Editing an antibody Fv against archaeal translation initiation factor 1A

Target sequence: MTTNFKKKKPKNFKKNKTFDPTQPIRLRLPRTGELLGVVDQRLGFGKTRVICSDKKIRVCRVPGKLRRSVSAYEGTFCIVKPWEVQSDEKGDVIYTYTRHQAALMQTKGYLKELES

Starting Fv, heavy and light variable domains: VH: QVQLPESGPRLVKPSETLSLTCSVSGESISKSLNIWTWIRQHPGKGLEWIGNIYVLGDTRYSPSLKTRLTISIDTSKNQFYLRLNSATAADTAVYYCARFNPKEYSEGLYVYAMDVWGQGTTVTVSS VL: DIVMTQSPLSLPVTPGEPASISCRSSQSLLYDDGNILLDWYLQKPGQSPQLLIYLASNRDSGVPDRFSGSGSGTYFTLKISRVEAEDVGVYYCMQKLQSPPTFGQGTKVEIK

Here is the predicted structure of the unmutated complex.
Amino acid sequence: MTTNFKKKKPKNFKKNKTFDPTQPIRLRLPRTGELLGVVDQRLGFGKTRVICSDKKIRVCRVPGKLRRSVSAYEGTFCIVKPWEVQSDEKGDVIYTYTRHQAALMQTKGYLKELES
Amino acid sequence: QVQLPESGPRLVKPSETLSLTCSVSGESISKSLNIWTWIRQHPGKGLEWIGNIYVLGDTRYSPSLKTRLTISIDTSKNQFYLRLNSATAADTAVYYCARFNPKEYSEGLYVYAMDVWGQGTTVTVSS
Amino acid sequence: DIVMTQSPLSLPVTPGEPASISCRSSQSLLYDDGNILLDWYLQKPGQSPQLLIYLASNRDSGVPDRFSGSGSGTYFTLKISRVEAEDVGVYYCMQKLQSPPTFGQGTKVEIK
């Protein structure tokens, strides 16, 4: 069995494969009405259980554009927007943090409510 | 205070491996988000970046040194290392370790800058 | 690699007077968020480099306000409003827009 012949991506689509320490980092912080959360369990059907910074556990919808990042792993940090109805039980995941972003959030103390 | 003393042999013979240690004190490599860096300075000349290592990510190397270069971390000893194979006279320099530290320049906006450097160690490559 | 060119290479100064050092890059250092990815370092005699300015104009903690940085595109300036004896040494600019980060060749500032 011969290995598949790989085609290189076009040059204008070239991707930097290593973290560049010169790149600025933007931490998206929760706004009024938004909560920090950590993914507790994936539930299927585009839903996930999230432990939120207000100490409540919510079943949250995950928009299609975010499902790939949330699917990376339980323990992913995110921003949750609670629903107007059943706001203590339901929400939307509206942002997910990369591993590096989450580590910065922890170092700067933004994740304290989730650590208890 | 964070300090980054460099150590290792000061004389290296041509074709041998140049090996240096940076001992980090005043903070933990495993708990920090710093990017650990080697820089060198040739006699009477300017500064040259050698490479970076990040405990949560990849190692990056200067393209001119990449084929001979290894940078590694030992979090249990709180040290990181430089290994440069096949040394030549062109590798004679003062070697610095440094940290890229995440600076907050506006709320929630960060950039890395090299805010702490070691004292430097001179390595001579000569027969 | 991005080439960084400093001028002058040697700058004799009189204490109390202003000094200006320039740095030119072979391509723009502007990042897509509007930041200029240029840092300045001072290496005092017998010492390792120390960070002065990051992102073209931000002073690092503890750096006196007589140091200021500015510039745009491919041309950048470090100014010392009133030079003091402790300001002698070699000043380096460094770009961090592209890997590898690269330094200018240095500007040696000396008191007359």

The site on the factor combines a loop stretch from T18 to L29 with a helical surface that includes H100, A103, L104 and K108. The antibody's CDR-H3 spans both, while its light chain meets the loop around P24. Antibody residues carry the prefix H: or L:, target residues have none, and numbering is sequential along each chain.

All structures and effects on binding are computed, not measured, and each outcome reflects how a structure prediction model scores the interface. Every variant is built on and compared with the template, the best design so far.

1. H:R60Y + L:S99R leaves predicted affinity about the same. In CDR-H2, H:R60 hydrogen-bonds to the F19 backbone and lies against D20, whereas the tyrosine packs and hydrogen-bonds with T18. In CDR-L3, L:S99 has no steady partner, but arginine forms a salt bridge with D20. The gains may simply offset the losses, and the starting design remains the template.

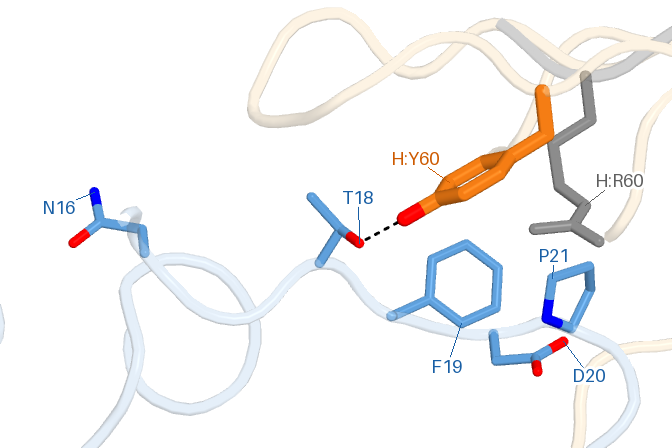
H:R60Y near T18, F19 and D20, with the old side chain gray, the new one orange and target residues blue. Dashes in these pictures mark polar contacts in a single prediction; the discussion ignores those that don't recur across predictions.

2. With H:Y54R + L:L37F, predicted affinity falls sharply. In the template, H:Y54 rests on H100 and hydrogen-bonds to it, while L:L37 in CDR-L1 touches P24. The variant cannot be placed with confidence, so its contacts are unknown. A positive charge may suit this basic helix poorly, or phenylalanine may crowd P24.

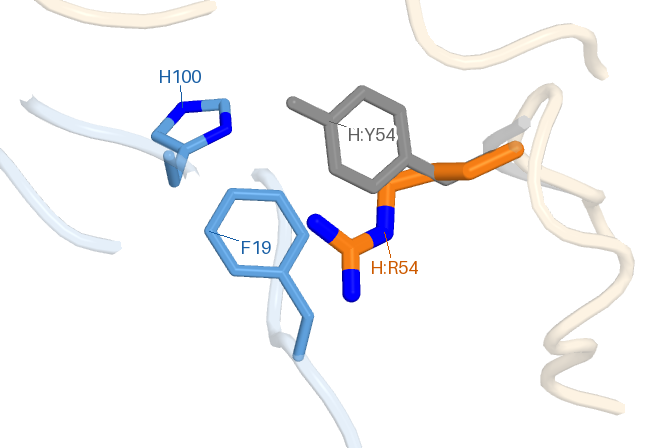
H:Y54R beside F19 and H100, with the variant laid onto the earlier design's pose.

3. H:Y110E + L:K96L is inferior by the score. The template's H:Y110, in CDR-H3, pairs its backbone with I25 and sets its ring against L27, L104 and K108. The backbone of L:K96 hydrogen-bonds to T22. No reliable pose emerges, but a carboxylate is plausibly a poor substitute for a ring beside two leucines, even with a lysine nearby.

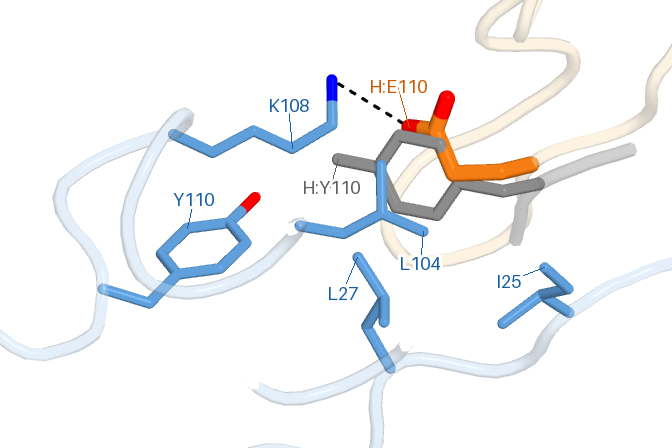
H:Y110E among target residues I25, L27, L104, K108 and Y110.

4. For H:Y112R + L:L37V, predicted affinity decreases. The edits replace a CDR-H3 ring that covers F19, P21 and I25, and shorten the leucine that meets P24. The binding mode is again uncertain. Either a charge on that nonpolar patch or reduced reach toward P24 could be responsible.

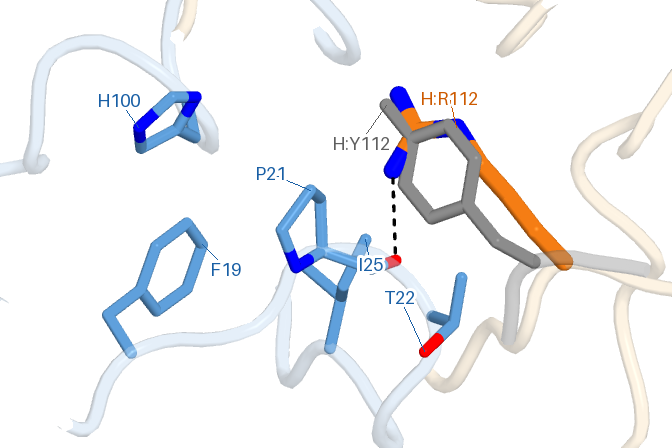
H:Y112R with F19, P21, T22, I25 and H100.

5. The pair H:P102R + L:Y31F is inferior by the score. In the template, H:P102 lies on L104, and L:Y31 packs against Q23 and P24 while hydrogen-bonding to Q23. Arginine trades a rigid, nonpolar CDR-H3 residue for a flexible, charged one, and phenylalanine lacks the hydroxyl. With no dependable pose, the contacts cannot separate these effects.

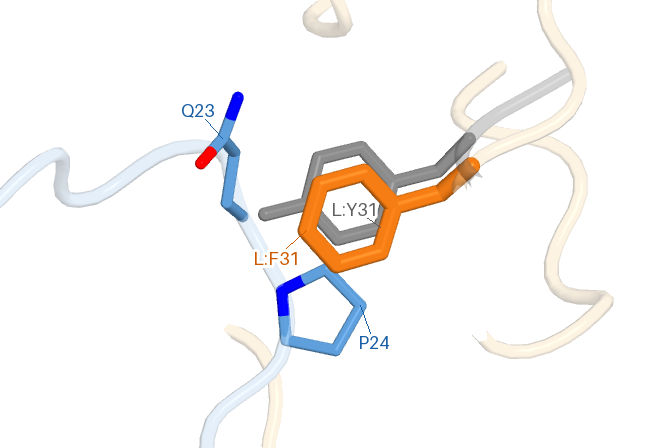
L:Y31F next to Q23 and P24.

6. With H:G108L + L:S99T, predicted affinity rises. H:G108 offers only a backbone hydrogen bond to L27. Leucine keeps that bond and adds packing against L27, L29 and the target's Y110, while L:T99 merely grazes D20. Covering this hydrophobic patch is the likelier source of the gain, although the edits are not tested separately. Both are carried into the new template.

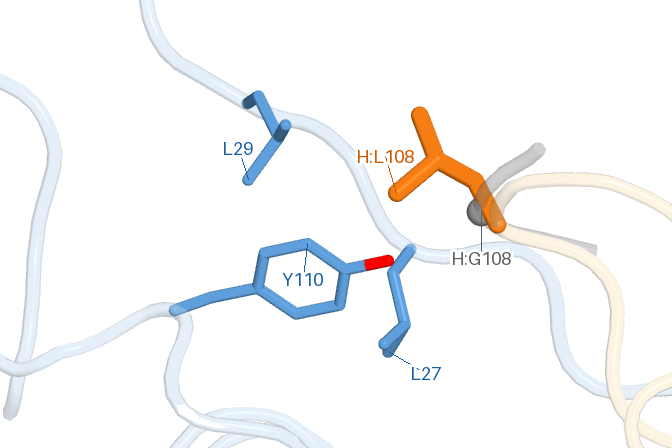
H:G108L facing target residues L27, L29 and Y110.

7. H:Y54F + L:Y31F is roughly level with the template by the score. Removing the hydroxyls costs the hydrogen bonds to H100 and Q23, but the rings stay on H100 and on Q23 and P24, respectively. Neither bond appears essential. Since L:Y31F is tolerated here, H:P102R becomes the stronger suspect in variant 5. The template is kept.

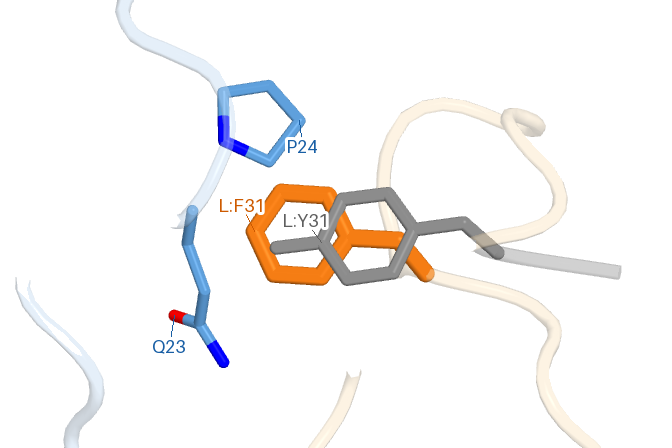
L:Y31F alongside Q23 and P24.

8. Predicted affinity changes little with H:L33I + H:L108P. In CDR-H1, isoleucine preserves the packing on A103 and L104 and also reaches T107. Proline retains the backbone bond to L27 and the packing on L27 and L29, but loses the target's Y110, which gains hydrogen bonds from H:E107 and H:Y110. A compact nonpolar residue thus seems adequate at H:108, though neither edit is adopted.

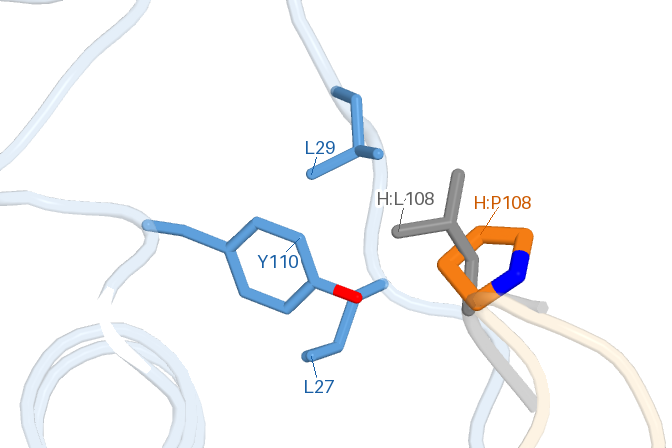
H:L108P with target residues L27, L29 and Y110.

9. H:Y54A + H:L56R also leaves predicted affinity essentially unchanged, and the template stands. Alanine gives up the tyrosine's contacts with F19 and H100. Arginine replaces a CDR-H2 leucine that only brushes R99 and A103, bringing like charge close to R99. Both look costly, but H:R60 exchanges its bond to F19 for a salt bridge with D20, which may compensate. Loss of the H:54 ring alone is therefore unlikely to explain variant 2.

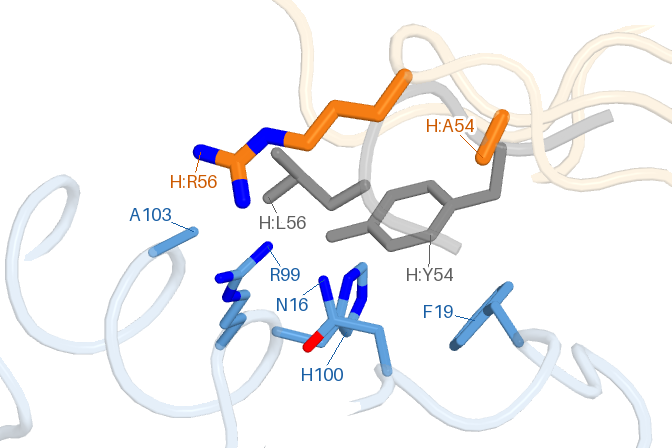
H:L56R and H:Y54A near F19, R99, H100 and A103.

10. With H:L33V + H:S106E, predicted affinity increases. Valine packs on A103 and L104 just as leucine does, and neither serine nor glutamate at H:106, in CDR-H3, holds a steady contact. The contacts do not explain the gain. A snugger fit on the helix or long-range attraction to this basic target is conceivable. This variant becomes the template.

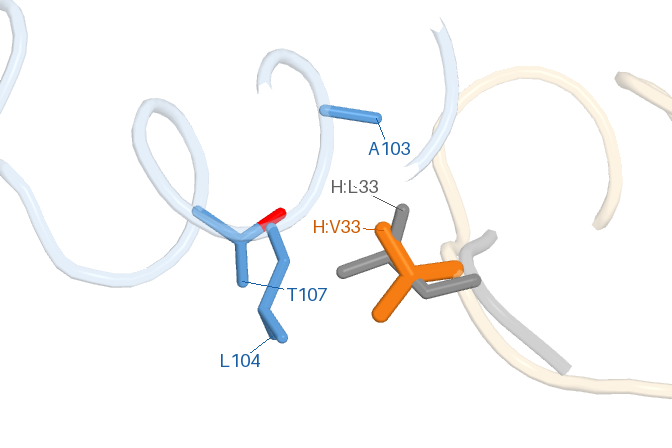
H:L33V against A103, L104 and T107.

11. H:L108F + L:L37I is inferior by the score. Phenylalanine keeps the backbone bond to L27 and touches L29 and the target's Y110, but no longer packs on L27. In the light chain, isoleucine holds P24 but loses leucine's contact with Q23, and L:Y31 loses its bond to Q23. Both edits are hydrophobic, which suggests that shape matters at one or both positions.

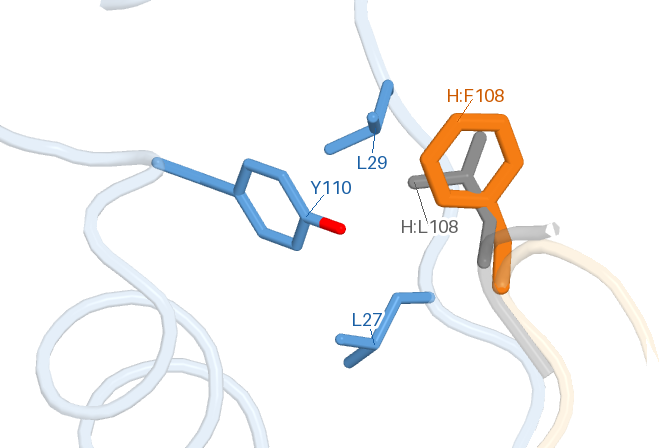
H:L108F beside target residues L27, L29 and Y110.

12. H:L109D + H:Y110F makes no clear difference to predicted affinity and is not carried forward. Aspartate packs on R26, as leucine does, and adds a salt bridge whose benefit may be offset by the cost of shedding water. Phenylalanine reproduces the tyrosine's backbone bond to I25 and its packing on L27, L104 and K108. Read with variant 3, this suggests that the ring matters more than the hydroxyl.

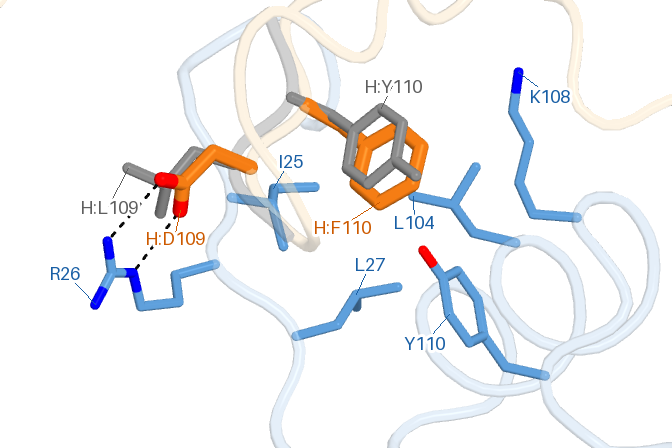
H:Y110F and H:L109D with I25, R26, L27, L104 and K108.

13. For H:L56I + H:L108I, predicted affinity falls steeply. Isoleucine at H:56 packs on R99 as leucine does. At H:108 it keeps the backbone bond and the L29 contact, but leaves L27 and the target's Y110 for R26. H:Y112 also loses P21. Branching next to the backbone may steer the H:108 side chain off the patch, although the contacts hardly account for so large a drop.

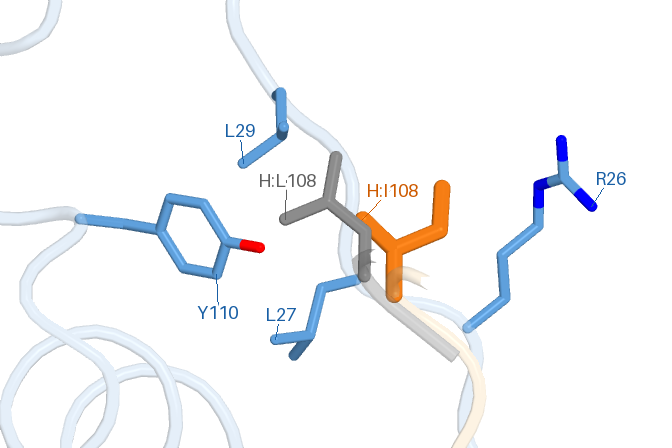
H:L108I among target residues R26, L27, L29 and Y110.

14. With H:R60Y + H:Y112T, predicted affinity decreases. In the current template, H:Y112 packs on P21, T22, I25 and H100, and hydrogen-bonds to H100 and the T22 backbone. Threonine manages only a bond to that backbone. H:Y60 touches P21 instead of F19 and D20, the pose shifts, and H:Y54 loses its bond to H100. Because H:R60Y is tolerated in variant 1, the lost bulk at H:112 is the likelier cause.

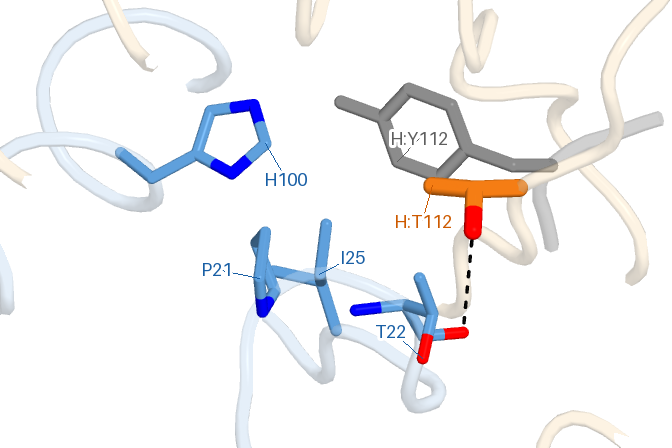
H:Y112T near P21, T22, I25 and H100.

15. H:I35M + H:L108I is inferior by the score. Beside P21, methionine exchanges isoleucine's contact with T22 for one with F19. H:I108 keeps its backbone bond but packs only on L29. It now appears in two unfavorable variants with different partners, which strengthens the inference that packing on L27 matters.

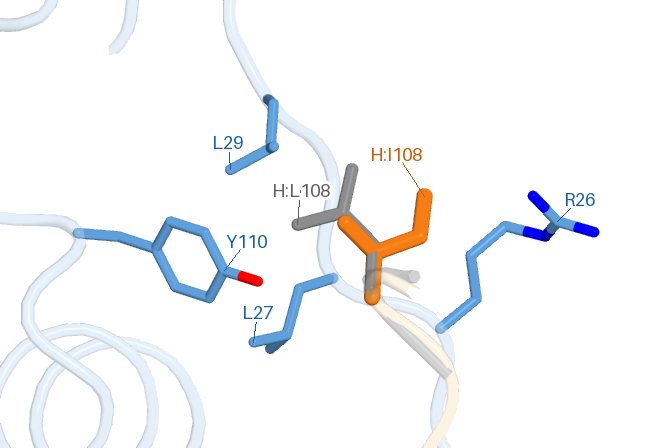
H:L108I with target residues R26, L27, L29 and Y110, the old binder laid onto the new pose.

16. Predicted affinity holds about steady with H:V111S + H:Y112L. Serine loses valine's contact with P24. Leucine forfeits the tyrosine's hydrogen bonds but still covers P21, I25 and H100, in a shifted pose where the H:V33 backbone bonds to H100. Set against arginine and threonine, this suggests that H:112 chiefly needs nonpolar bulk. The template is unchanged.

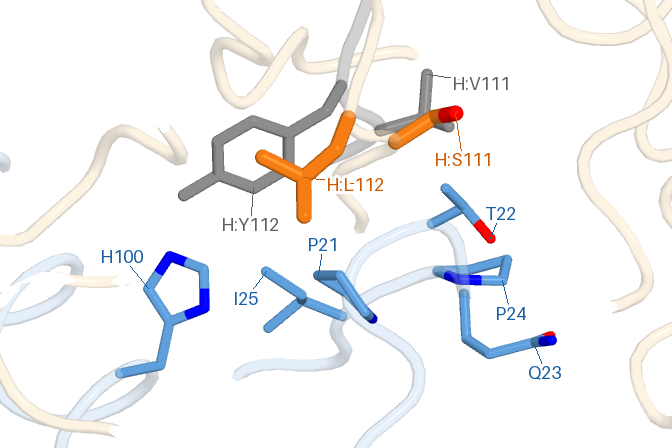
H:Y112L and H:V111S with P21, P24, I25 and H100.

The best design is variant 10, which carries H:L33V + H:S106E + H:G108L + L:S99T. Its predicted affinity is far higher than that of the starting design, and its interface is modelled with moderate confidence.

Final sequence: VH: QVQLPESGPRLVKPSETLSLTCSVSGESISKSVNIWTWIRQHPGKGLEWIGNIYVLGDTRYSPSLKTRLTISIDTSKNQFYLRLNSATAADTAVYYCARFNPKEYEELLYVYAMDVWGQGTTVTVSS VL: DIVMTQSPLSLPVTPGEPASISCRSSQSLLYDDGNILLDWYLQKPGQSPQLLIYLASNRDSGVPDRFSGSGSGTYFTLKISRVEAEDVGVYYCMQKLQTPPTFGQGTKVEIK

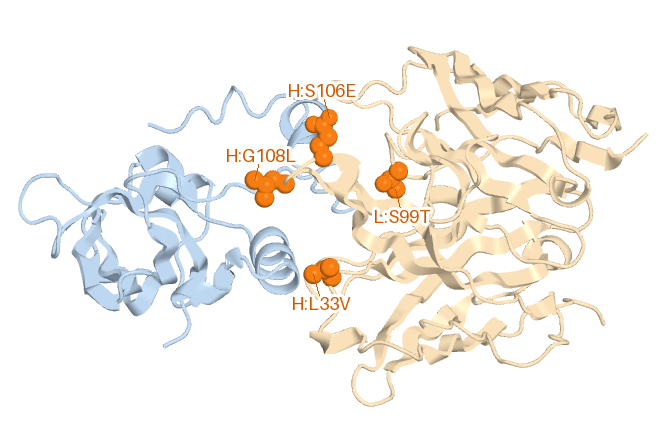
The final complex, with the target pale blue, the binder pale orange and side chains that differ from the start as orange spheres.

Since the edits come in pairs, preferences at single positions remain inferences. The predictions favor a CDR-H3 that pairs its backbone with I25 and L27 and covers the nonpolar surface around them. That means leucine at H:108, or proline as a tolerated substitute, on L27 and L29; an aromatic ring at H:110 against L27, L104 and K108; and tyrosine or leucine at H:112 over P21, I25 and H100. Around this core, they favor valine at H:33 together with glutamate at H:106, and keeping proline at H:102 on L104 and leucine at L:37 on P24.

The hydroxyls of H:Y54, H:Y110 and L:Y31 appear dispensable, and added salt bridges to D20 or R26 bring no evident gain. The predictions argue against charge at H:102, H:110 or H:112, a small polar residue at H:112, isoleucine or phenylalanine at H:108, and phenylalanine, valine or isoleucine at L:37. Above all, they favor nonpolar side chains shaped to fit the target's loop and the helix beside it.